# Nanobody design against a bacterial GNAT family N-acetyltransferase

The target is a bacterial GNAT family N-acetyltransferase.

Target sequence: MIQLARQDQEIEHCFAVMRQLRPHLQADAFVATVRAQMAEGYQLAYLRNGDAIACVAGFRIQRTLVAGKSLYIDDLATDETIRSRGHGAAMMAWLRQLAVAEGCGEIHLDSGVQRHRAHRFYLNRNMDIVAHHFSELLKHD

Starting nanobody, numbered sequentially rather than by an antibody scheme: QVQLVESGGALVQPGGSLRLSCAASGFTLSDAVMRWYRQAPGKEREWVAGMVNDIGYTSYEDSVKGRFTISRDDARNTVYLQMNSLKPEDTAVYYCNVYLKRDYWGQGTQVTVSS

In silico complex, binder last:
């Protein structure tokens, strides 16, 4: 069963899986950090398997000049101890249905060049590689 | 085999209410993403509301939020759009849509909001 996290306790329960993707996150700041991002449009979904969280997804519905209305996936993580049980595929299907219901024309994500299994996963779901992601670290005092 | 038939469109005064129906056949509503669109004269068809049947997700275009409600009756295989506090700018042909690997459309029902 996949649901949107709305209560602080639901957000908190996502931490153990999310930190596997984002190891810099701190447990005592996670809920506040997610809430601050939710004020800017971030949404958090989780797949429950019994009392455990098996997969989490952070995403946004956004409008840009280039893509119109679209769903962007910021984070997608499956619990490593139960990986390869179809939880990532279920979350992707759920996000696609949500994007369609929202009137989005596209669903987007970026995946680090080192994440070869993730690349195969997305390509097998008929996603295309459409751009390169460029970044520059900026120094500030 | 997939068929959508809208009904319930009418002429109403500003502030009035209407309930549109979309009778579906050829698929089960519980497996579908259902949407309402509308098209005003001379404009492109625009999304109005959507519903994912994975329990209770609904979404609305900003201008109709709080006034329109999408719902369904699985026994009648019918989707509804309850439209309250209607305004002249809501005048359009309203289309029911289902996404099942591709889009399927009904023929539309005319809603006119005028004094």

All structures and outcomes here are predictions from a structural model, plausible but untested by experiment.

## Round 1: positions 54 and 56

The replacements p.Asp54Thr + p.Gly56Asn are predicted to improve binding and become the running best. The starting nanobody cannot be placed reliably on the target, whereas this variant can. In the binder's CDR2, Thr54 grazes target Gln97 and Asn56 makes no lasting contact. Removing a charge or restricting a flexible glycine may help the loop settle, but these sparse contacts do not explain the gain.

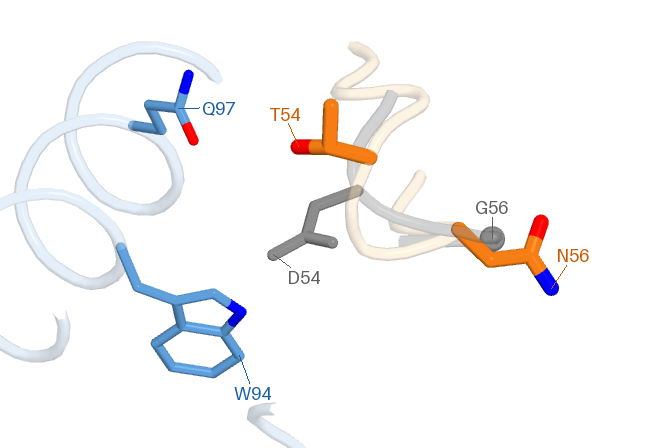
Close-up of p.Asp54Thr + p.Gly56Asn near target Trp94 and Gln97, with old side chains gray, new ones orange and target residues blue. Only one of the repeated predictions is pictured each time, with dashes for its possible hydrogen bonds; the description keeps to bonds found in a majority of the models.

## Round 2: positions 35, 55 and 59

With p.Arg35Val + p.Ile55Leu + p.Ser59His, the modelled interaction gets much weaker. In the running best, binder Arg35 in CDR1 rests against target Val100 and hydrogen-bonds to its backbone. In CDR2, Ile55 lies against target Trp94, and Ser59 touches and hydrogen-bonds to target Glu102. The variant has no dependable pose. Valine cannot supply arginine's hydrogen bond, though the other replacements may also contribute.

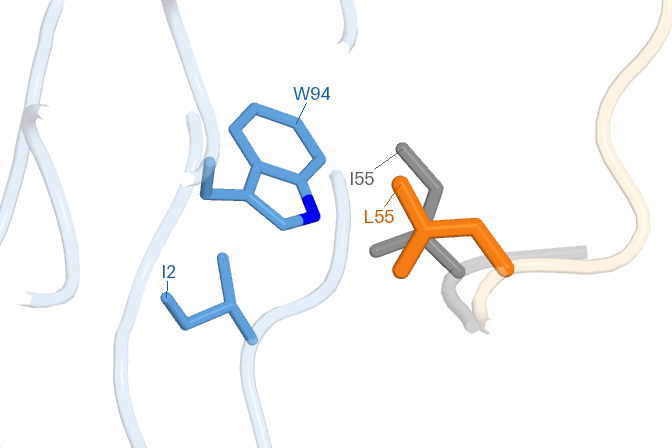
The p.Ile55Leu replacement beside target Ile2 and Trp94.

## Round 3: positions 52 and 55

The pair p.Val52Leu + p.Ile55Val is predicted to be tolerated, scoring about level with the running best, which stays. Binder Val52 contacts target Gln97, and the longer leucine also reaches Trp94 and Leu98. Binder Val55 only brushes target Ile2 and Trp94, giving up isoleucine's firmer contact, while binder Tyr57 gains target Leu4. Hydrophobic contact won at one position may offset that lost at the other.

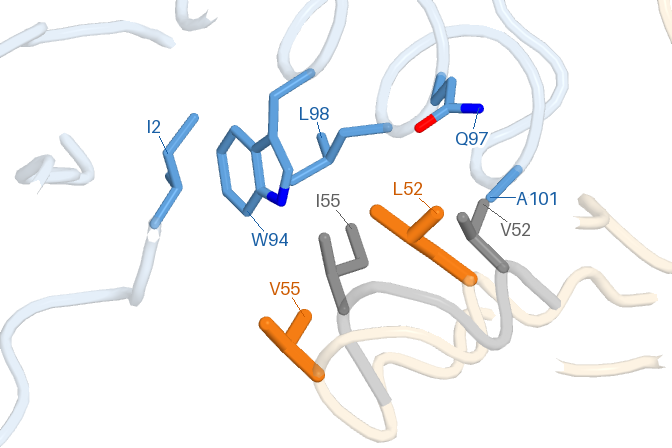
Close-up of p.Val52Leu + p.Ile55Val with target Ile2, Trp94, Gln97, Leu98 and Ala101.

## Round 4: positions 50 and 57

Introducing p.Gly50Asp + p.Tyr57Phe is predicted to be severely damaging. In the running best, the ring of binder Tyr57 covers target Leu98, Ala101 and Glu102, and the residue hydrogen-bonds to Glu102. Binder Gly50, also in CDR2, just touches target Ala101. The variant loses its reliable placement. Phenylalanine lacks the hydroxyl, and aspartate brings a negative charge close to a nonpolar alanine, so either could be responsible.

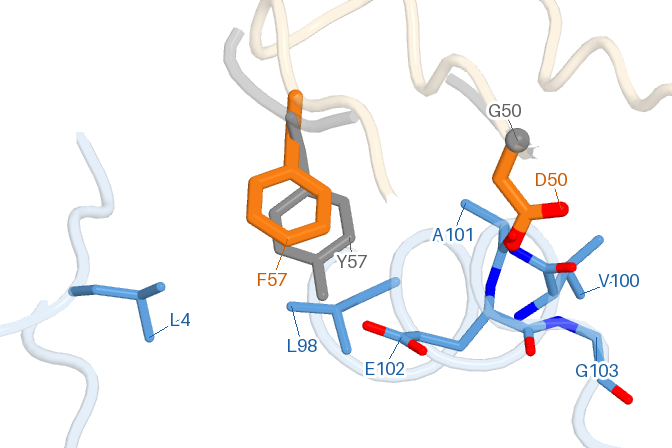
The p.Gly50Asp + p.Tyr57Phe variant laid onto the earlier pose, near target Leu98, Ala101 and Glu102.

## Round 5: positions 57 and 59

The variant p.Tyr57Gly + p.Ser59Asn scores far below the running best. Both original binder residues hydrogen-bond to target Glu102, and no convincing pose remains without them. Glycine removes the whole ring from target Leu98 and Ala101. Asparagine can still donate a hydrogen bond, but its different reach may not suit the glutamate.

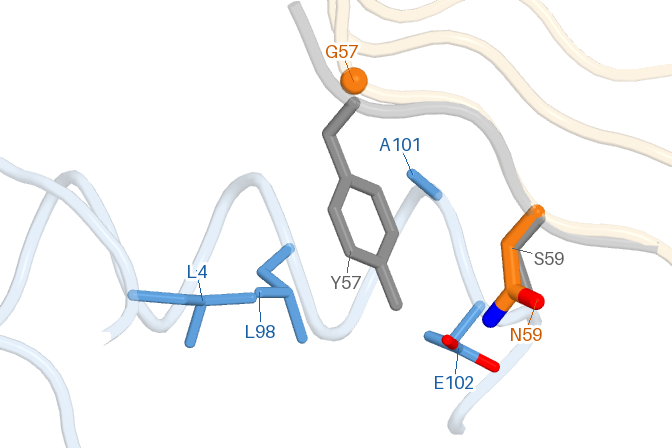
The p.Tyr57Gly + p.Ser59Asn variant superposed on the earlier pose, with target Leu4, Leu98, Ala101 and Glu102.

## Round 6: positions 51 and 57

Together, p.Met51Leu + p.Tyr57Ser are predicted to impair binding greatly. Binder Met51 in CDR2 has only a glancing contact with target Ala101, so the tyrosine is the likelier reason the model cannot place this variant. Serine keeps a hydroxyl but is probably too short to reach target Glu102 or cover Leu98.

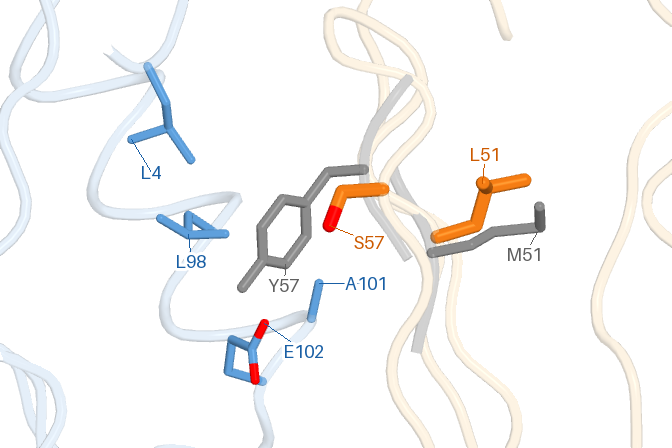
Close-up of p.Met51Leu + p.Tyr57Ser with target Leu4, Leu98, Ala101 and Glu102.

## Round 7: positions 31 and 101

With p.Asp31Gly + p.Lys101Gly, the modelled interaction gets stronger, and both replacements are carried forward. Binder position 31 in CDR1 skims target Gln97 before and after, while binder position 101 in CDR3 has no stable contact in either form. The contacts leave this gain unexplained, although glycine may let the loops adopt more suitable shapes.

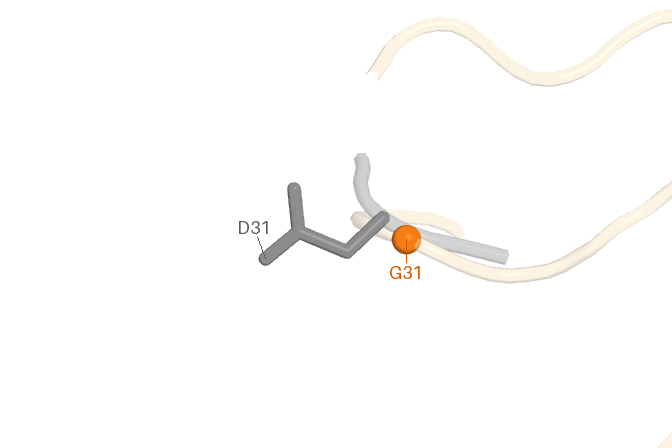
The p.Asp31Gly replacement, with no target residue close enough to be drawn.

## Round 8: positions 30, 52 and 100

The combination p.Ser30Ile + p.Val52Ala + p.Leu100Lys scores far above the running best and takes its place. Binder positions 30 in CDR1 and 100 in CDR3 make no persistent target contact before or after. Binder Ala52 trades valine's packing against target Gln97 for light touches on Gln97 and Ala101, and binder Ser59 keeps only its hydrogen bond to target Glu102. A smaller residue might let CDR2 seat better, but the contacts do not account for so large a gain, and no single replacement can be credited.

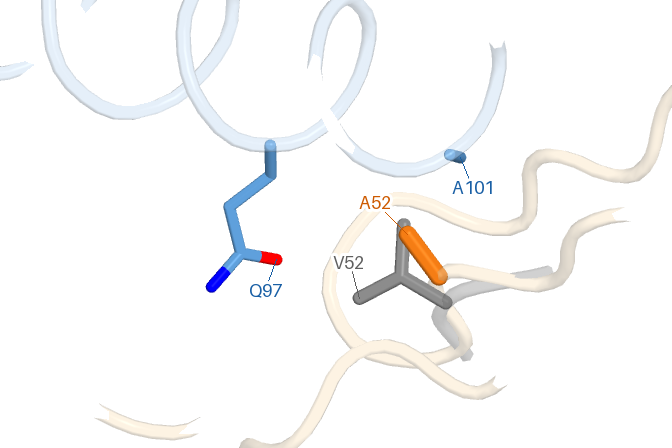
The p.Val52Ala replacement facing target Gln97 and Ala101.

## Round 9: positions 50, 55 and 57

The set p.Gly50Asp + p.Ile55Trp + p.Tyr57Lys is predicted to be highly damaging. In the running best, binder Ile55 now nestles against target Trp94, Gln97 and Leu98, a snug site that tryptophan may overfill. Lysine could in principle pair with target Glu102, but lacks tyrosine's flat ring, and aspartate again lands by target Ala101. No trustworthy pose emerges to separate these effects.

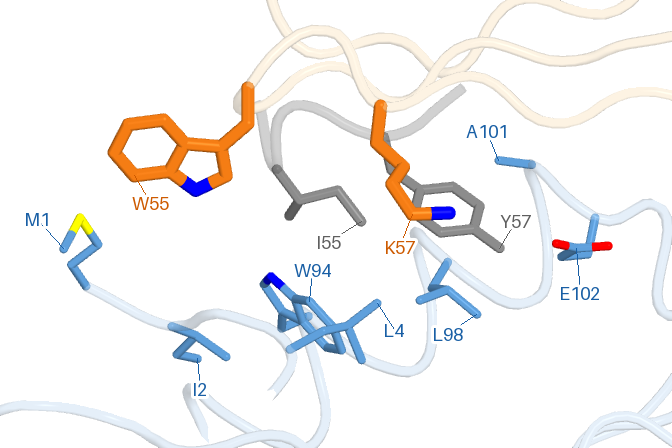
The p.Ile55Trp + p.Tyr57Lys replacements laid onto the earlier pose, near target Ile2, Trp94, Leu98 and Glu102.

## Round 10: positions 55 and 57

After p.Ile55Leu + p.Tyr57Gly, the modelled interaction is far weaker. The original binder residues jointly cover the target helix from Trp94 to Glu102, and the variant has no settled position. Leucine preserves isoleucine's size and hydrophobicity, though not its branching, so losing the tyrosine probably matters more.

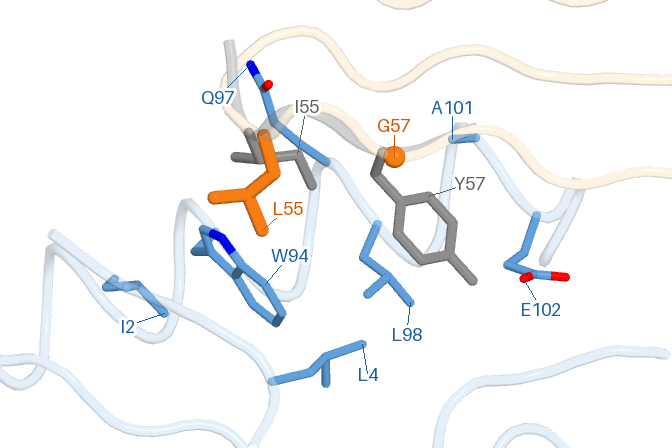
The p.Ile55Leu + p.Tyr57Gly variant overlaid on the earlier pose, with target Trp94, Gln97, Leu98 and Glu102.

## Round 11: positions 34, 58 and 99

The replacements p.Met34Ala + p.Thr58Ile + p.Tyr99Trp are predicted to be advantageous, giving a new running best. Binder Tyr99 in CDR3 contacts target Val100, and tryptophan keeps that contact while extending to Arg96. A broad indole suits both valine's methyl groups and arginine's long side chain. Binder positions 34 in CDR1 and 58 in CDR2 have no consistent target contact before or after, which makes Trp99 the likeliest contributor, though it is not tested alone.

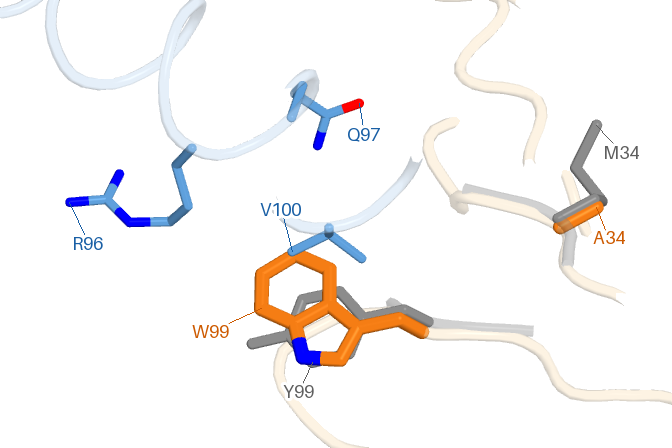
Close-up of p.Met34Ala + p.Tyr99Trp with target Arg96, Gln97 and Val100.

## Round 12: positions 50, 52 and 55

The variant p.Gly50Val + p.Ala52Val + p.Ile55Thr falls far below the running best. In that design, binder Gly50 grazes target Ala101, Ala52 sits against target Gln97, and Ile55 meets target Trp94, Gln97 and Leu98. The variant cannot be positioned with certainty. Valine at 52 is compatible with earlier poses, so crowding at 50 or a polar threonine on the hydrophobic patch seems the likelier cause.

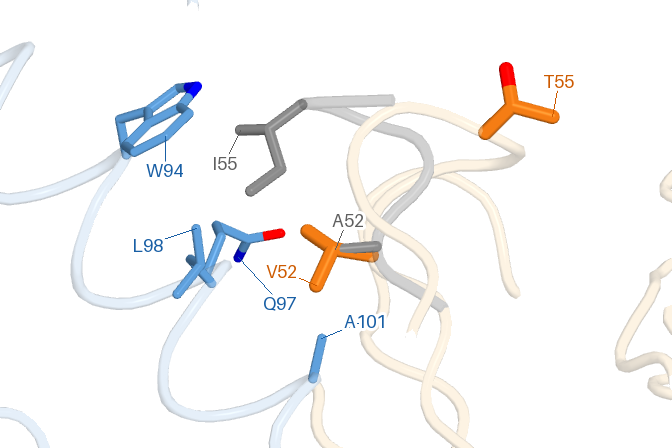
The p.Ala52Val + p.Ile55Thr replacements laid onto the earlier pose, with target Trp94, Gln97, Leu98 and Ala101.

## Round 13: positions 35 and 55

The pair p.Arg35Leu + p.Ile55Trp is predicted to impair binding and is not kept. Binder Leu35 contacts target Val100 and Ala101 but cannot make arginine's hydrogen bond to the Val100 backbone. Binder Trp55 keeps target Trp94 and gains Ile2, while losing Gln97 and Leu98. Elsewhere in the binder, the Gly31 backbone hydrogen-bonds to target Gln97 and Val33 leans on it, apparently without compensating. The pose survives, suggesting that Trp55 alone does not explain its loss in round 9.

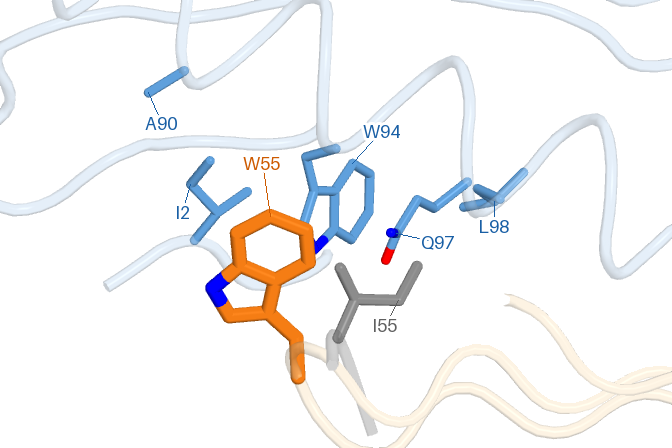
The p.Ile55Trp replacement among target Ile2, Ala90, Trp94, Gln97 and Leu98.

## Round 14: positions 52, 55 and 57

With p.Ala52Trp + p.Ile55Phe + p.Tyr57His, the modelled interaction weakens sharply. The binder's contacts along target Trp94, Gln97, Leu98 and Glu102 give way to an uncertain pose. Two new rings may crowd the helix, especially where only an alanine faced Gln97. Histidine is aromatic and polar, but may fall short of tyrosine's reach to Glu102.

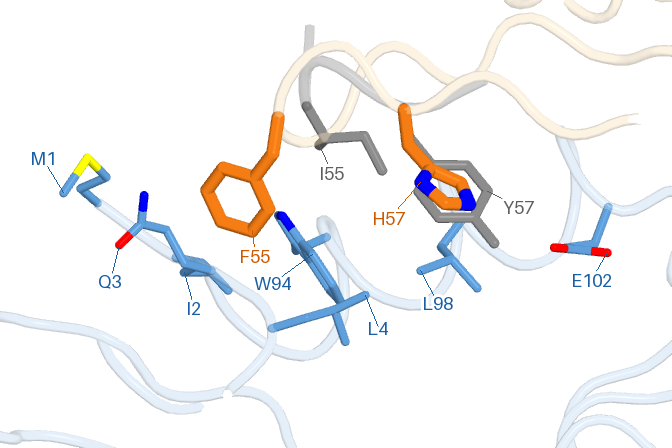
The p.Ile55Phe + p.Tyr57His replacements superposed on the earlier pose, near target Ile2, Leu4, Trp94, Leu98 and Glu102.

## Round 15: positions 33, 35 and 57

Combining p.Val33Phe + p.Arg35Lys + p.Tyr57Phe is predicted to harm binding severely. Binder Val33 in CDR1 fits against target Val100 and Ala101, where phenylalanine may be too bulky. The other replacements look conservative, yet each alters a hydrogen-bonding group: arginine's guanidinium by the target Val100 backbone and tyrosine's hydroxyl by target Glu102. With no reliable pose, their shares are unknown.

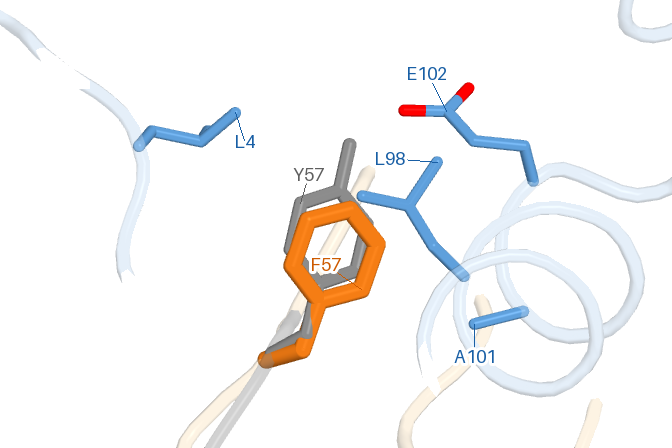
The p.Tyr57Phe replacement laid onto the earlier pose, with target Leu4, Leu98, Ala101 and Glu102.

## Round 16: positions 50 and 59

The pair p.Gly50Ser + p.Ser59Ile scores far below the running best. Binder Ser50 presses on target Ala101 and hydrogen-bonds to its backbone, but binder Trp47, a framework residue, loses those same interactions. Binder Ile59 only brushes target Ala101 and Glu102, giving up serine's hydrogen bond. The binder's Arg35 also stops packing against target Val100, while its Gly31 backbone gains a hydrogen bond to target Gln97. Serine at 50 seems to displace an existing interaction, and isoleucine is a poor partner for a carboxylate.

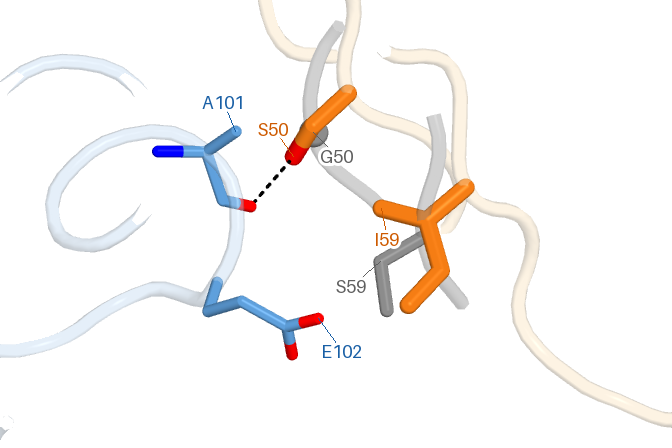
Close-up of p.Gly50Ser + p.Ser59Ile with target Ala101 and Glu102.

## The best design and what this target favors

The best design comes from round 11 and retains the replacements of rounds 1, 7 and 8. It scores far above the starting nanobody, with a confidently predicted interface.

Final sequence: QVQLVESGGALVQPGGSLRLSCAASGFTLIGAVARWYRQAPGKEREWVAGMANTINYISYEDSVKGRFTISRDDARNTVYLQMNSLKPEDTAVYYCNVWKGRDYWGQGTQVTVSS

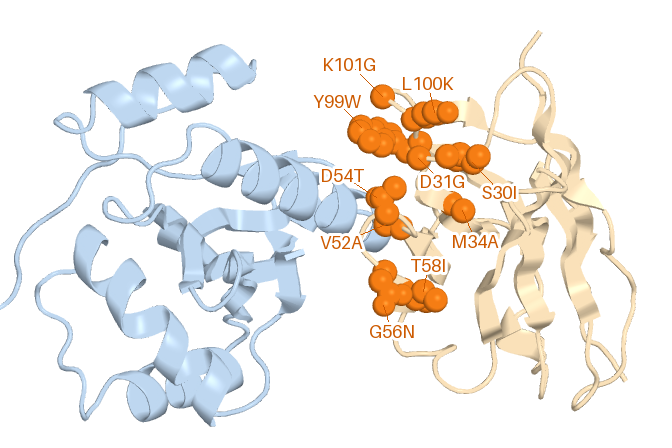
The final complex, with the target pale blue, the binder pale orange and side chains that differ from the start as orange spheres.

The predictions favor a binder that covers the target helix from Trp94 to Glu102 with close-fitting nonpolar side chains and a few well-placed hydrogen bonds. At one end, binder Ile55 packs against target Trp94, Gln97 and Leu98, while small Ala52 touches Gln97 and Thr54 now hydrogen-bonds to it. Binder Val33 covers target Val100 and Ala101, and the large ring of Trp99 spans target Arg96 and Val100.

At the other end, the predictions favor hydrogen-bond donors. Binder Arg35 engages the target Val100 backbone, and Trp47 engages the Ala101 backbone while lying across Ala101, Glu102 and Gly103. Binder Tyr57 and Ser59 both bond to target Glu102, with the tyrosine ring also covering Leu98 and Ala101.

The predictions argue against replacing binder Tyr57, Arg35 or Ser59, adding a side chain at Gly50, or putting bulky rings at 33, 52 or 55. Every such variant scores below the running best, although each carries several replacements, so the individual preferences remain inferences.